# Interface swaps in an antibody Fv directed at KhpA

The target is the bacterial RNA-binding protein KhpA: MKTLVEHIAMALVDHPDDVRVSEHDDGHSLHIELSVHPDDMGKVIGKQGRTAKALRSVVYAAATKQKRRVRLDIID

Starting Fv, with heavy (HC) and light (LC) chains each numbered sequentially: VH: QVHLVQSGAEVKKPGASVKVSCKASGYTFTSHYIHWVRQAPGQRLEWMGWINPYDGETRYSQKFQDRVTITRDTSASTAYMELSSLRSEDTAVYYCALNLSVFPWDPFDIWGQGTMVTVSS VL: DIVMTQSPDSLAVSLGERATINCKSSQNLFNSDDNINLLAWYQQKPGQPPKLLFYWASFRESGVPDRFSGSGSGTDFTLTISSLQAEDVAVYYCHQNSEDPSTFGGGTKVEIK

Computed backbone of the complex, before any changes:
Amino acid sequence: MKTLVEHIAMALVDHPDDVRVSEHDDGHSLHIELSVHPDDMGKVIGKQGRTAKALRSVVYAAATKQKRRVRLDIID
Amino acid sequence: QVHLVQSGAEVKKPGASVKVSCKASGYTFTSHYIHWVRQAPGQRLEWMGWINPYDGETRYSQKFQDRVTITRDTSASTAYMELSSLRSEDTAVYYCALNLSVFPWDPFDIWGQGTMVTVSS
Amino acid sequence: DIVMTQSPDSLAVSLGERATINCKSSQNLFNSDDNINLLAWYQQKPGQPPKLLFYWASFRESGVPDRFSGSGSGTDFTLTISSLQAEDVAVYYCHQNSEDPSTFGGGTKVEIK
């Protein structure tokens, strides 16, 4: 999941070198933290952001296939 | 540990306004919508609206659109719900809630403790 | 708006017996793109906020006991408690957040007979 999130975020932001992802698994849900350049934050936050929609759709499809809940948090 | 902590109970007269706060901790405040939901005594839960804390964009239930204002203070990690022109039927517990899932249509998994607002003459 | 209709309004069940709660939505909650039903169940005890039990109709939230199960699809959904315990006395709500306004069922109060 981490590598998938990194790849998609890097492809969709203006500053791919600033993308950082961490992943924590508690056995029931997967917590993913995504950090992006400040100028890219608007692209990844909100229901209406095109980058956010693309990222969430892919992560959601993978999570549904594994029957797991995934938390995605965008961190500063 | 994600927490939503709300302001204390309020007693108001008809025609007044109330502003309830919801302080968030344990996650990045700007990355998840805050929803407001109320529950009158013995009644079902009723969604009032949401705010995107990143840019302040809001959407309100048509029922409340003329009287509700949802705002936030990103430096305080706090959302606010203000309801104006209060009536006795606005007596309810008001909750803030959020969804930490990647899917924006998933249900609310984190809830504030609730704020009782009583409107009486 | 999507109307959520629960039945029964109240239910009295002996300890250790099965409790069954039904929810009907006025619109199909099946999301074909992700192959899930966008229906949730909450438990609410007096003086407390709702507690999430199930998401996607049948997926159990962490910490929810195995005696609880969620089932159904489309417009018809069921929450079942296979062996009622004292701590299960609460009001149960179904919920959709697939479109604004987010809407809840009228609730089902579960009591011990």

All structures and binding outcomes are computational predictions, and none has been measured.

## Design 1

The HC G26T+S101A variant is predicted to bind much worse than the starting Fv, which remains the reference. HC G26 in CDR-H1 originally grazes target R71, and HC S101 in CDR-H3 grazes target R69, V70 and R71. The variant has no reliable pose, leaving the cause unresolved.

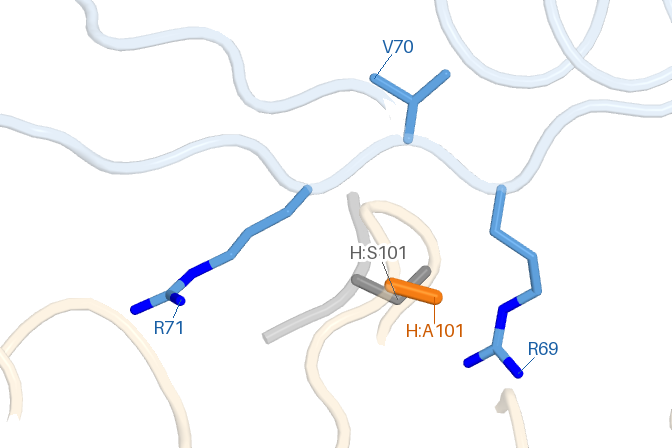
HC S101A beside target R69, V70 and R71, with the old side chain gray, the new one orange and target residues blue. Only one of the repeated predictions is pictured each time, with dashes for its possible hydrogen bonds; the discussion ignores those that don't recur across predictions.

## Design 2

According to the model, HC Y27D+D106N likely diminishes binding sharply. In the reference, HC Y27 lies loosely against target R71 and D73, and HC D106 against target Y60 and R69. The variant cannot be placed confidently. With such marginal original contacts, the loss may reflect altered CDR-H1 or CDR-H3 shape.

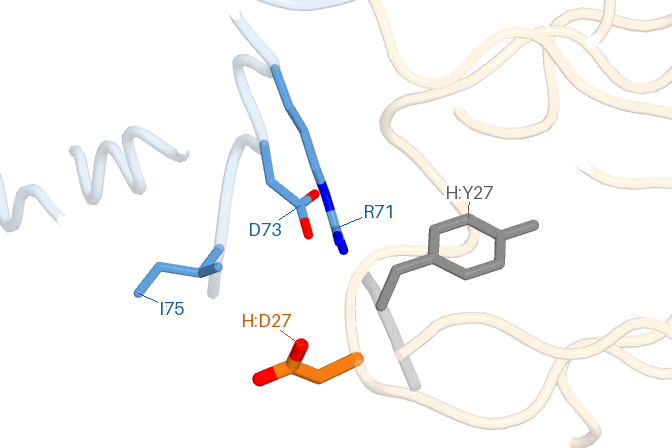
HC Y27D laid onto the earlier pose, near target R71, D73 and I75.

## Design 3

HC Y27P+LC D34L may render the Fv less potent at binding than the reference. Proline replaces the CDR-H1 tyrosine and restricts the backbone, while leucine replaces a CDR-L1 aspartate that rests on target Y60. No dependable pose emerges to show which swap matters.

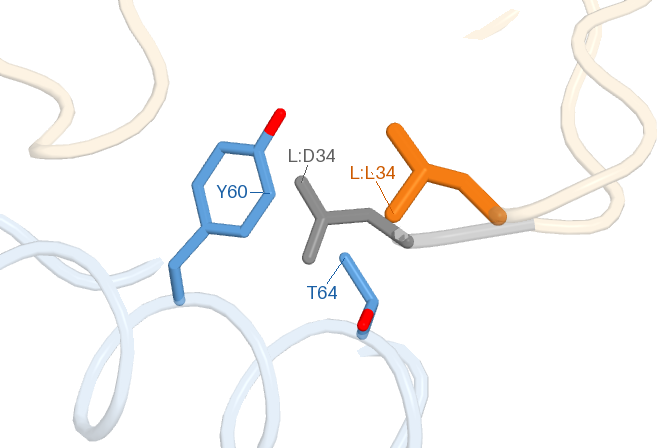
LC D34L with target Y60 and T64.

## Design 4

Compared with the reference, the Fv carrying HC F103M+LC D34N shows a large gain in predicted affinity. In CDR-H3, HC F103 contacts target Y60, whereas the flexible methionine reaches both Y60 and R56 on that helix. LC N34 keeps the contact with target Y60 without the charge.

New hydrogen bonds include HC T28 to target D73 and HC W105 to target Y60, although HC Y33 loses target K47. A closer fit to the helix may explain the gain. Both swaps enter the reference.

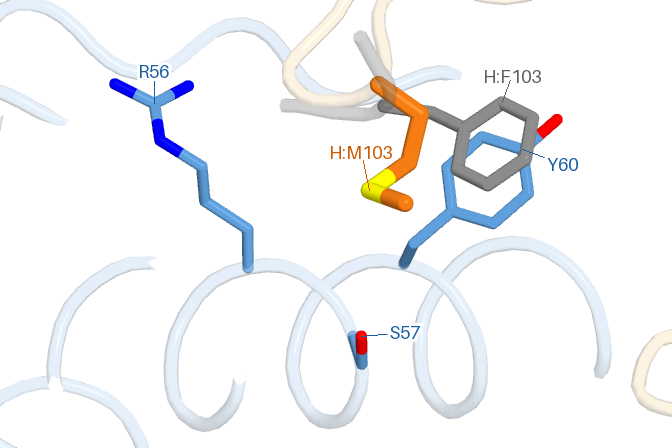
HC F103M with target R56, S57 and Y60.

## Design 5

The HC S101A+LC I36E variant is expected to bind far worse. HC A101 packs against target R69, which the serine only brushes. In CDR-L1, LC I36 lies on target Y60, while its glutamate replacement forms a salt bridge with target K67. HC T28, however, loses both hydrogen bonds to target D73, which may outweigh the new ion pair.

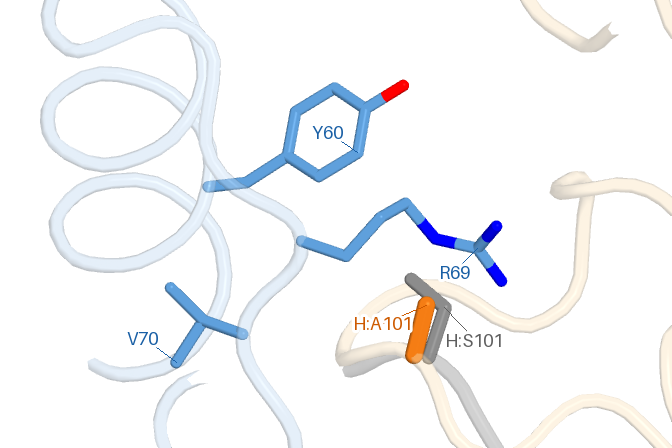
HC S101A with target Y60, R69 and V70.

## Design 6

The model indicates that HC N52F+D55Y likely enhances binding. Neither original CDR-H2 residue holds a steady contact. Both new rings pack against target I45, and HC Y55 also reaches target G46 and K47. Aromatic side chains plausibly cover this nonpolar helix residue better than short polar ones. The pair is carried into the reference.

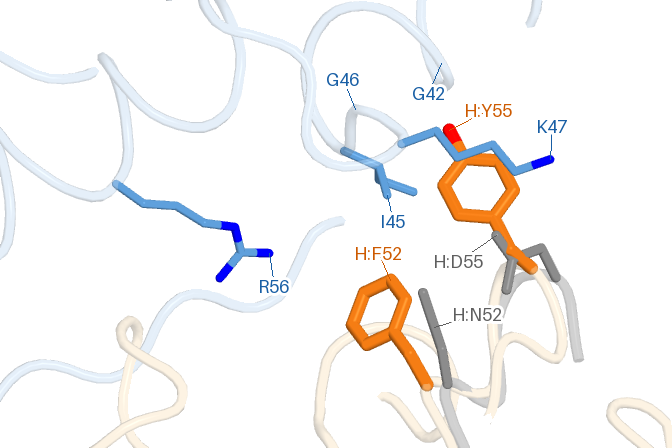
HC N52F+D55Y with target G42, I45, G46, K47 and R56.

## Design 7

HC L100I+LC W56G may make the Fv a more potent binder than the reference. HC I100 contacts target R71, as the leucine does. Glycine in CDR-L2 gives up the tryptophan's hydrogen bond to target Y60 and its packing against target Y60, T64, R68 and R69.

The pose shifts: HC T30 gains a hydrogen bond to target D76 and the HC S31 backbone gains one to target R56, while HC H32 loses its bond to target D73. Removing the bulky ring may let the heavy chain settle more favorably, though neither swap is isolated. Both join the reference.

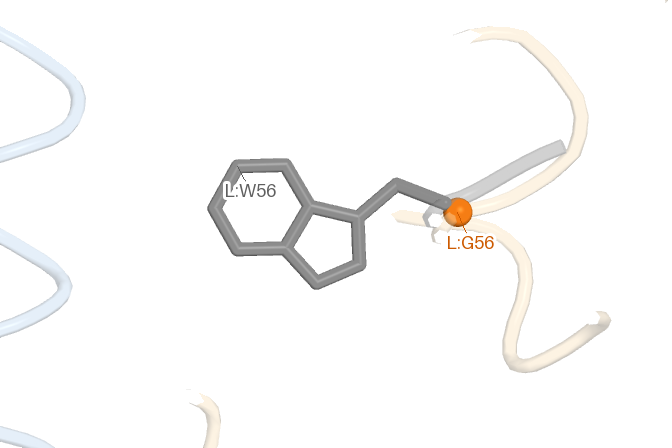
LC W56G, with the old binder laid onto the new pose and no target residue close enough to draw.

## Design 8

Relative to the reference, the Fv with HC G26A+P104R shows a large loss of predicted affinity. The HC G26 backbone originally hydrogen-bonds to target R71, and HC P104 sits against target S57 and Y60. The variant's pose is uncertain. Arginine may loosen CDR-H3 and bring positive charge to an already basic helix.

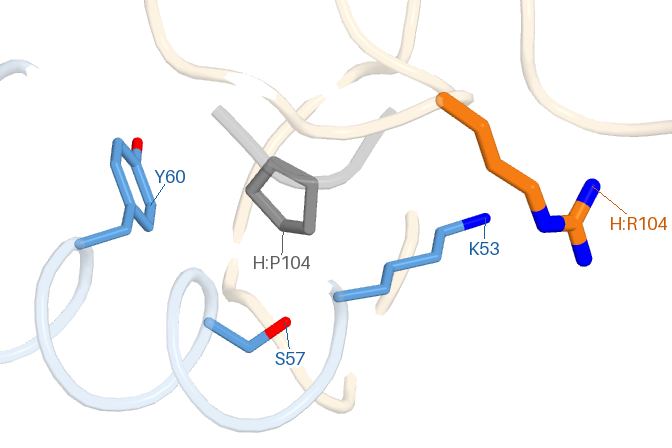
HC P104R laid onto the earlier pose, near target K53, S57 and Y60.

## Design 9

The HC Y54F+I100L variant binds much worse in the model. The local packing is unchanged, with HC F54 on target M41 and I45 and HC L100 on target R71. Yet the bonds from HC T30 to target D76 and HC S31 to target R56 disappear, and HC H32 regains target D73. This partial reversal of design 7 suggests that isoleucine helps set the pose, but the missing tyrosine hydroxyl could also matter.

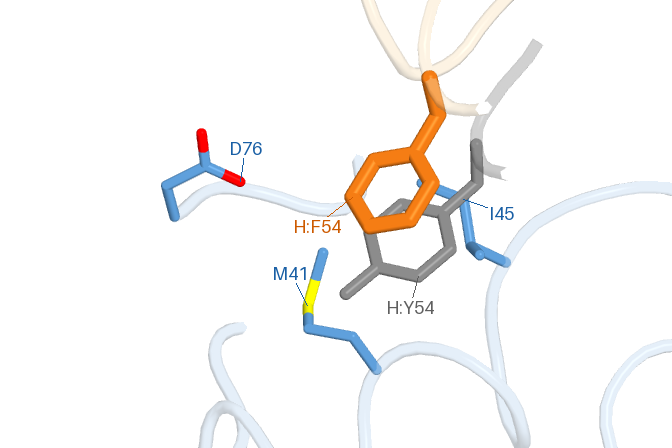
HC Y54F with target M41, I45 and D76.

## Design 10

By the model's estimate, LC Y55E+E61I likely weakens binding greatly. Framework residue LC Y55 only skims target R69, and its glutamate replacement forms a salt bridge with target R71. Isoleucine in CDR-L2 removes the salt bridge from LC E61 to target R69. HC T28 also loses its hold on target D73 and I75, so the relocated charge appears to be poor compensation.

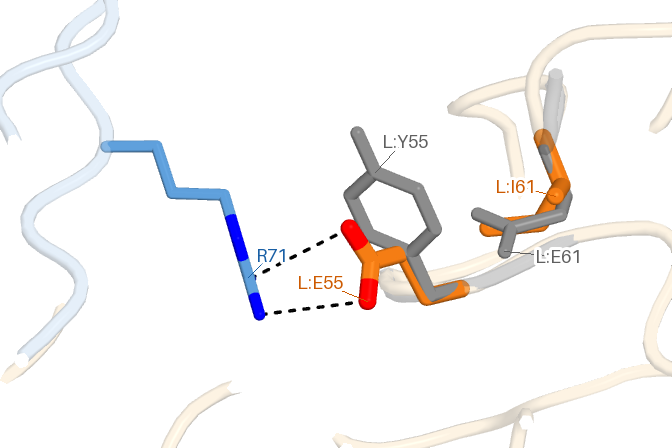
LC Y55E+E61I near target R71, with the old binder laid onto the new pose.

## Design 11

HC T30I+I100M may leave the Fv far less potent at binding than the reference. HC I30 packs against target I45 and D76 but cannot reproduce the threonine's hydrogen bond to D76. HC M100 still contacts target R71. The pose moves, and backbone bonds from HC G26 to target R71 and HC S31 to target R56 are lost. The new contacts apparently do not replace this polar network.

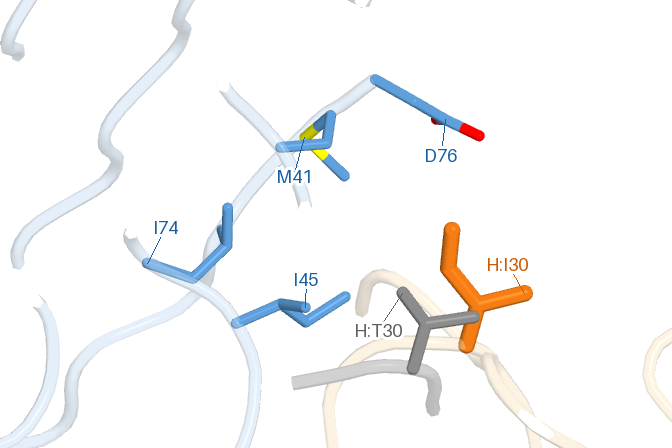
HC T30I with target M41, I45, I74 and D76.

## Design 12

Against the reference, the Fv carrying HC Y27V+S31A shows a steep drop in computed affinity. HC S31 originally hydrogen-bonds to target R56 and the I74 backbone, whereas alanine lies against target M41 in a shifted pose. HC V27 grazes target D76 instead of R71 and D73. HC T28 trades its bonds to target D73 for one to D76, suggesting that CDR-H1 slips along the target strand.

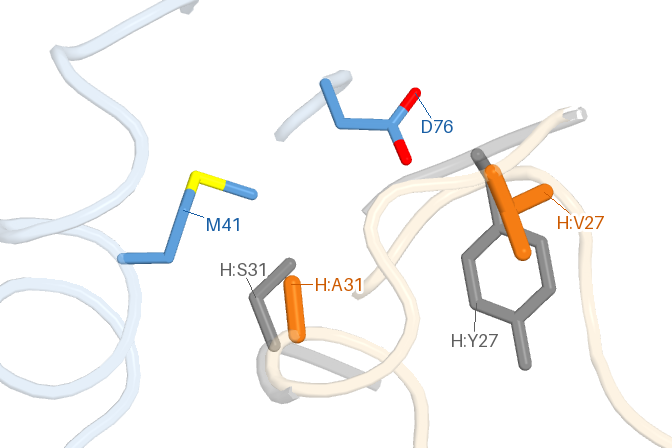
HC Y27V+S31A near target M41 and D76, with the old binder laid onto the new pose.

## Design 13

The HC V102L+LC E61T variant is predicted to bind far worse. HC V102 nestles between helix and strand, touching target R56, V59, Y60, V70, R71 and L72 and pairing backbones with V70. Leucine keeps no steady contact, perhaps because it is too long for the site. LC T61 also forfeits the salt bridge to target R69, so either swap could account for the loss.

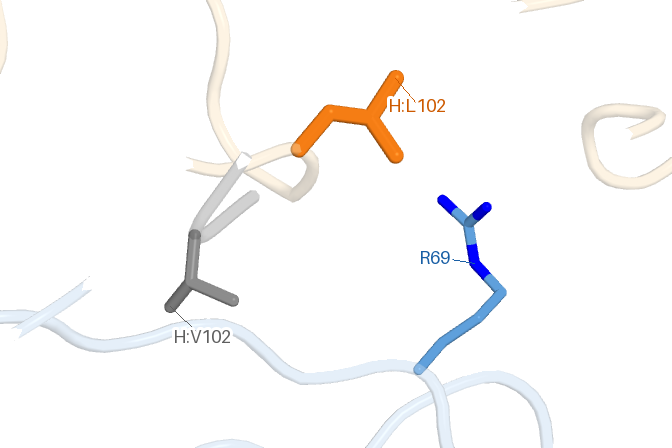
HC V102L near target R69, with the old binder laid onto the new pose.

## Design 14

From the model, HC I100Y+LC I36W likely reduces binding substantially. Large rings replace two isoleucines, the HC one packed against target R71 and the LC one just reaching target Y60. Crowding is plausible, but there is no trustworthy pose to confirm it.

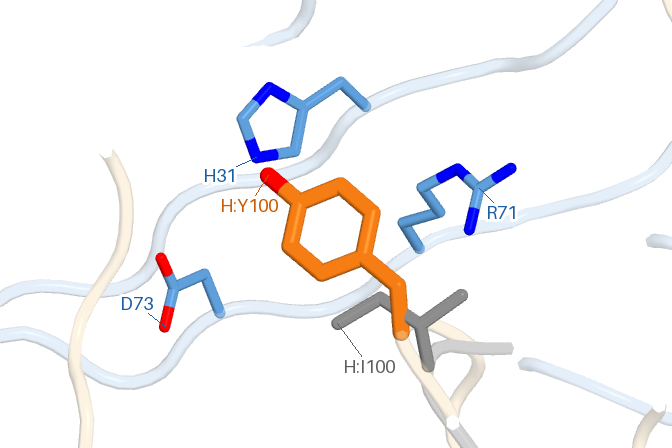
HC I100Y with target H31, R71 and D73.

## Design 15

HC S31A+F52L may render the Fv much less potent at binding than the reference. HC A31 keeps the backbone bond to target R56 and contacts target I45, but lacks the serine's bond to the target I74 backbone. HC L52 only brushes target I45 and G49, which the phenylalanine covers. HC T28 again loses its bonds to target D73. Both heavy-chain loops appear less well anchored.

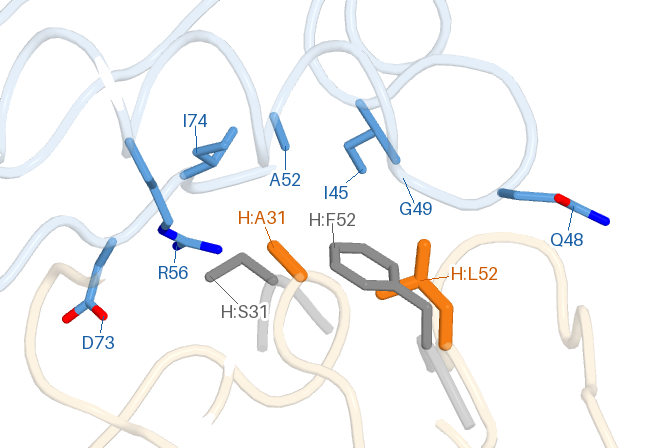
HC S31A+F52L with target I45, G49, R56, D73 and I74.

## Design 16

Compared with the reference, the Fv carrying HC G26D+LC S62T shows essentially no change in predicted affinity. HC D26 retains the backbone bond to target R71, so glycine is not essential there. In CDR-L2, LC T62 loses the serine's hydrogen bond to target H28 and grazes target R69, with no evident net cost. The reference is kept.

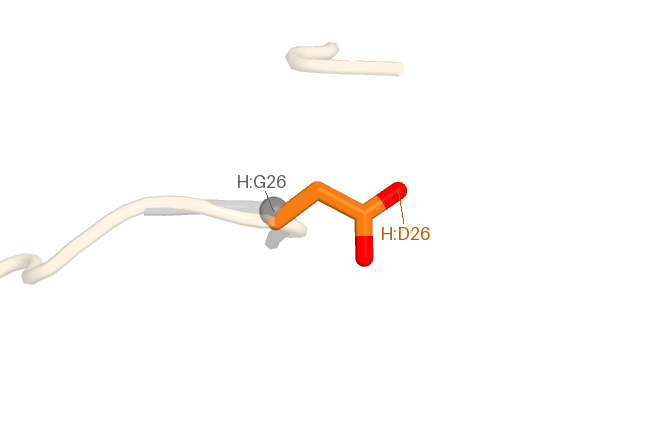
HC G26D, with no target residue close enough to draw.

## Best design and target preferences

Design 7 is the best overall, carrying HC N52F+D55Y+L100I+F103M and LC D34N+W56G. It has a confidently modelled interface and is predicted to bind far better than the starting Fv.

Its sequence is: VH: QVHLVQSGAEVKKPGASVKVSCKASGYTFTSHYIHWVRQAPGQRLEWMGWIFPYYGETRYSQKFQDRVTITRDTSASTAYMELSSLRSEDTAVYYCALNISVMPWDPFDIWGQGTMVTVSS VL: DIVMTQSPDSLAVSLGERATINCKSSQNLFNSDNNINLLAWYQQKPGQPPKLLFYGASFRESGVPDRFSGSGSGTDFTLTISSLQAEDVAVYYCHQNSEDPSTFGGGTKVEIK

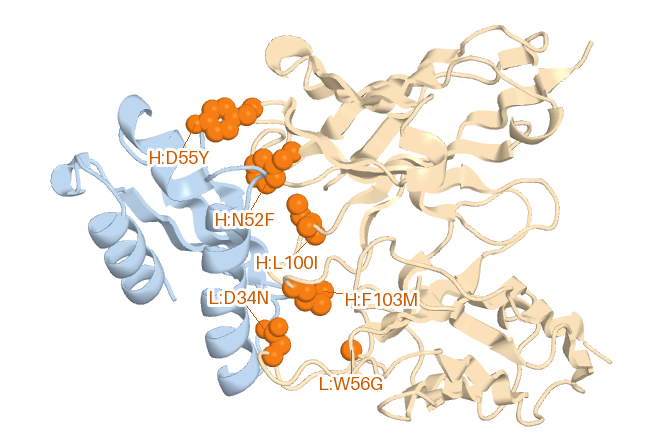
The final complex, with the target pale blue, the binder pale orange and side chains that differ from the start shown as orange spheres.

Because swaps come in pairs, single-position preferences are inferences. The predictions favor a compact valine at HC 102 between the target's helix and strand, flanked by isoleucine at HC 100 against target R71 and by methionine and proline at HC 103 and 104 against target Y60. They favor aromatic rings at HC 52, 54 and 55 over target I45, and small hydroxyl-bearing residues at HC 28, 30 and 31 to bond with target D73, D76 and I74, respectively. Acidic HC D109 and LC E61 pair with target R69, while glycine at LC 56 and asparagine at LC 34 accompany predicted gains.

The predictions argue against replacing HC Y27 or S101, removing the CDR-H1 hydroxyls, enlarging HC 100 or 102, and placing arginine at HC 104. They also disfavor new salt bridges that come at the expense of the hydrogen bonds between HC T28 and target D73.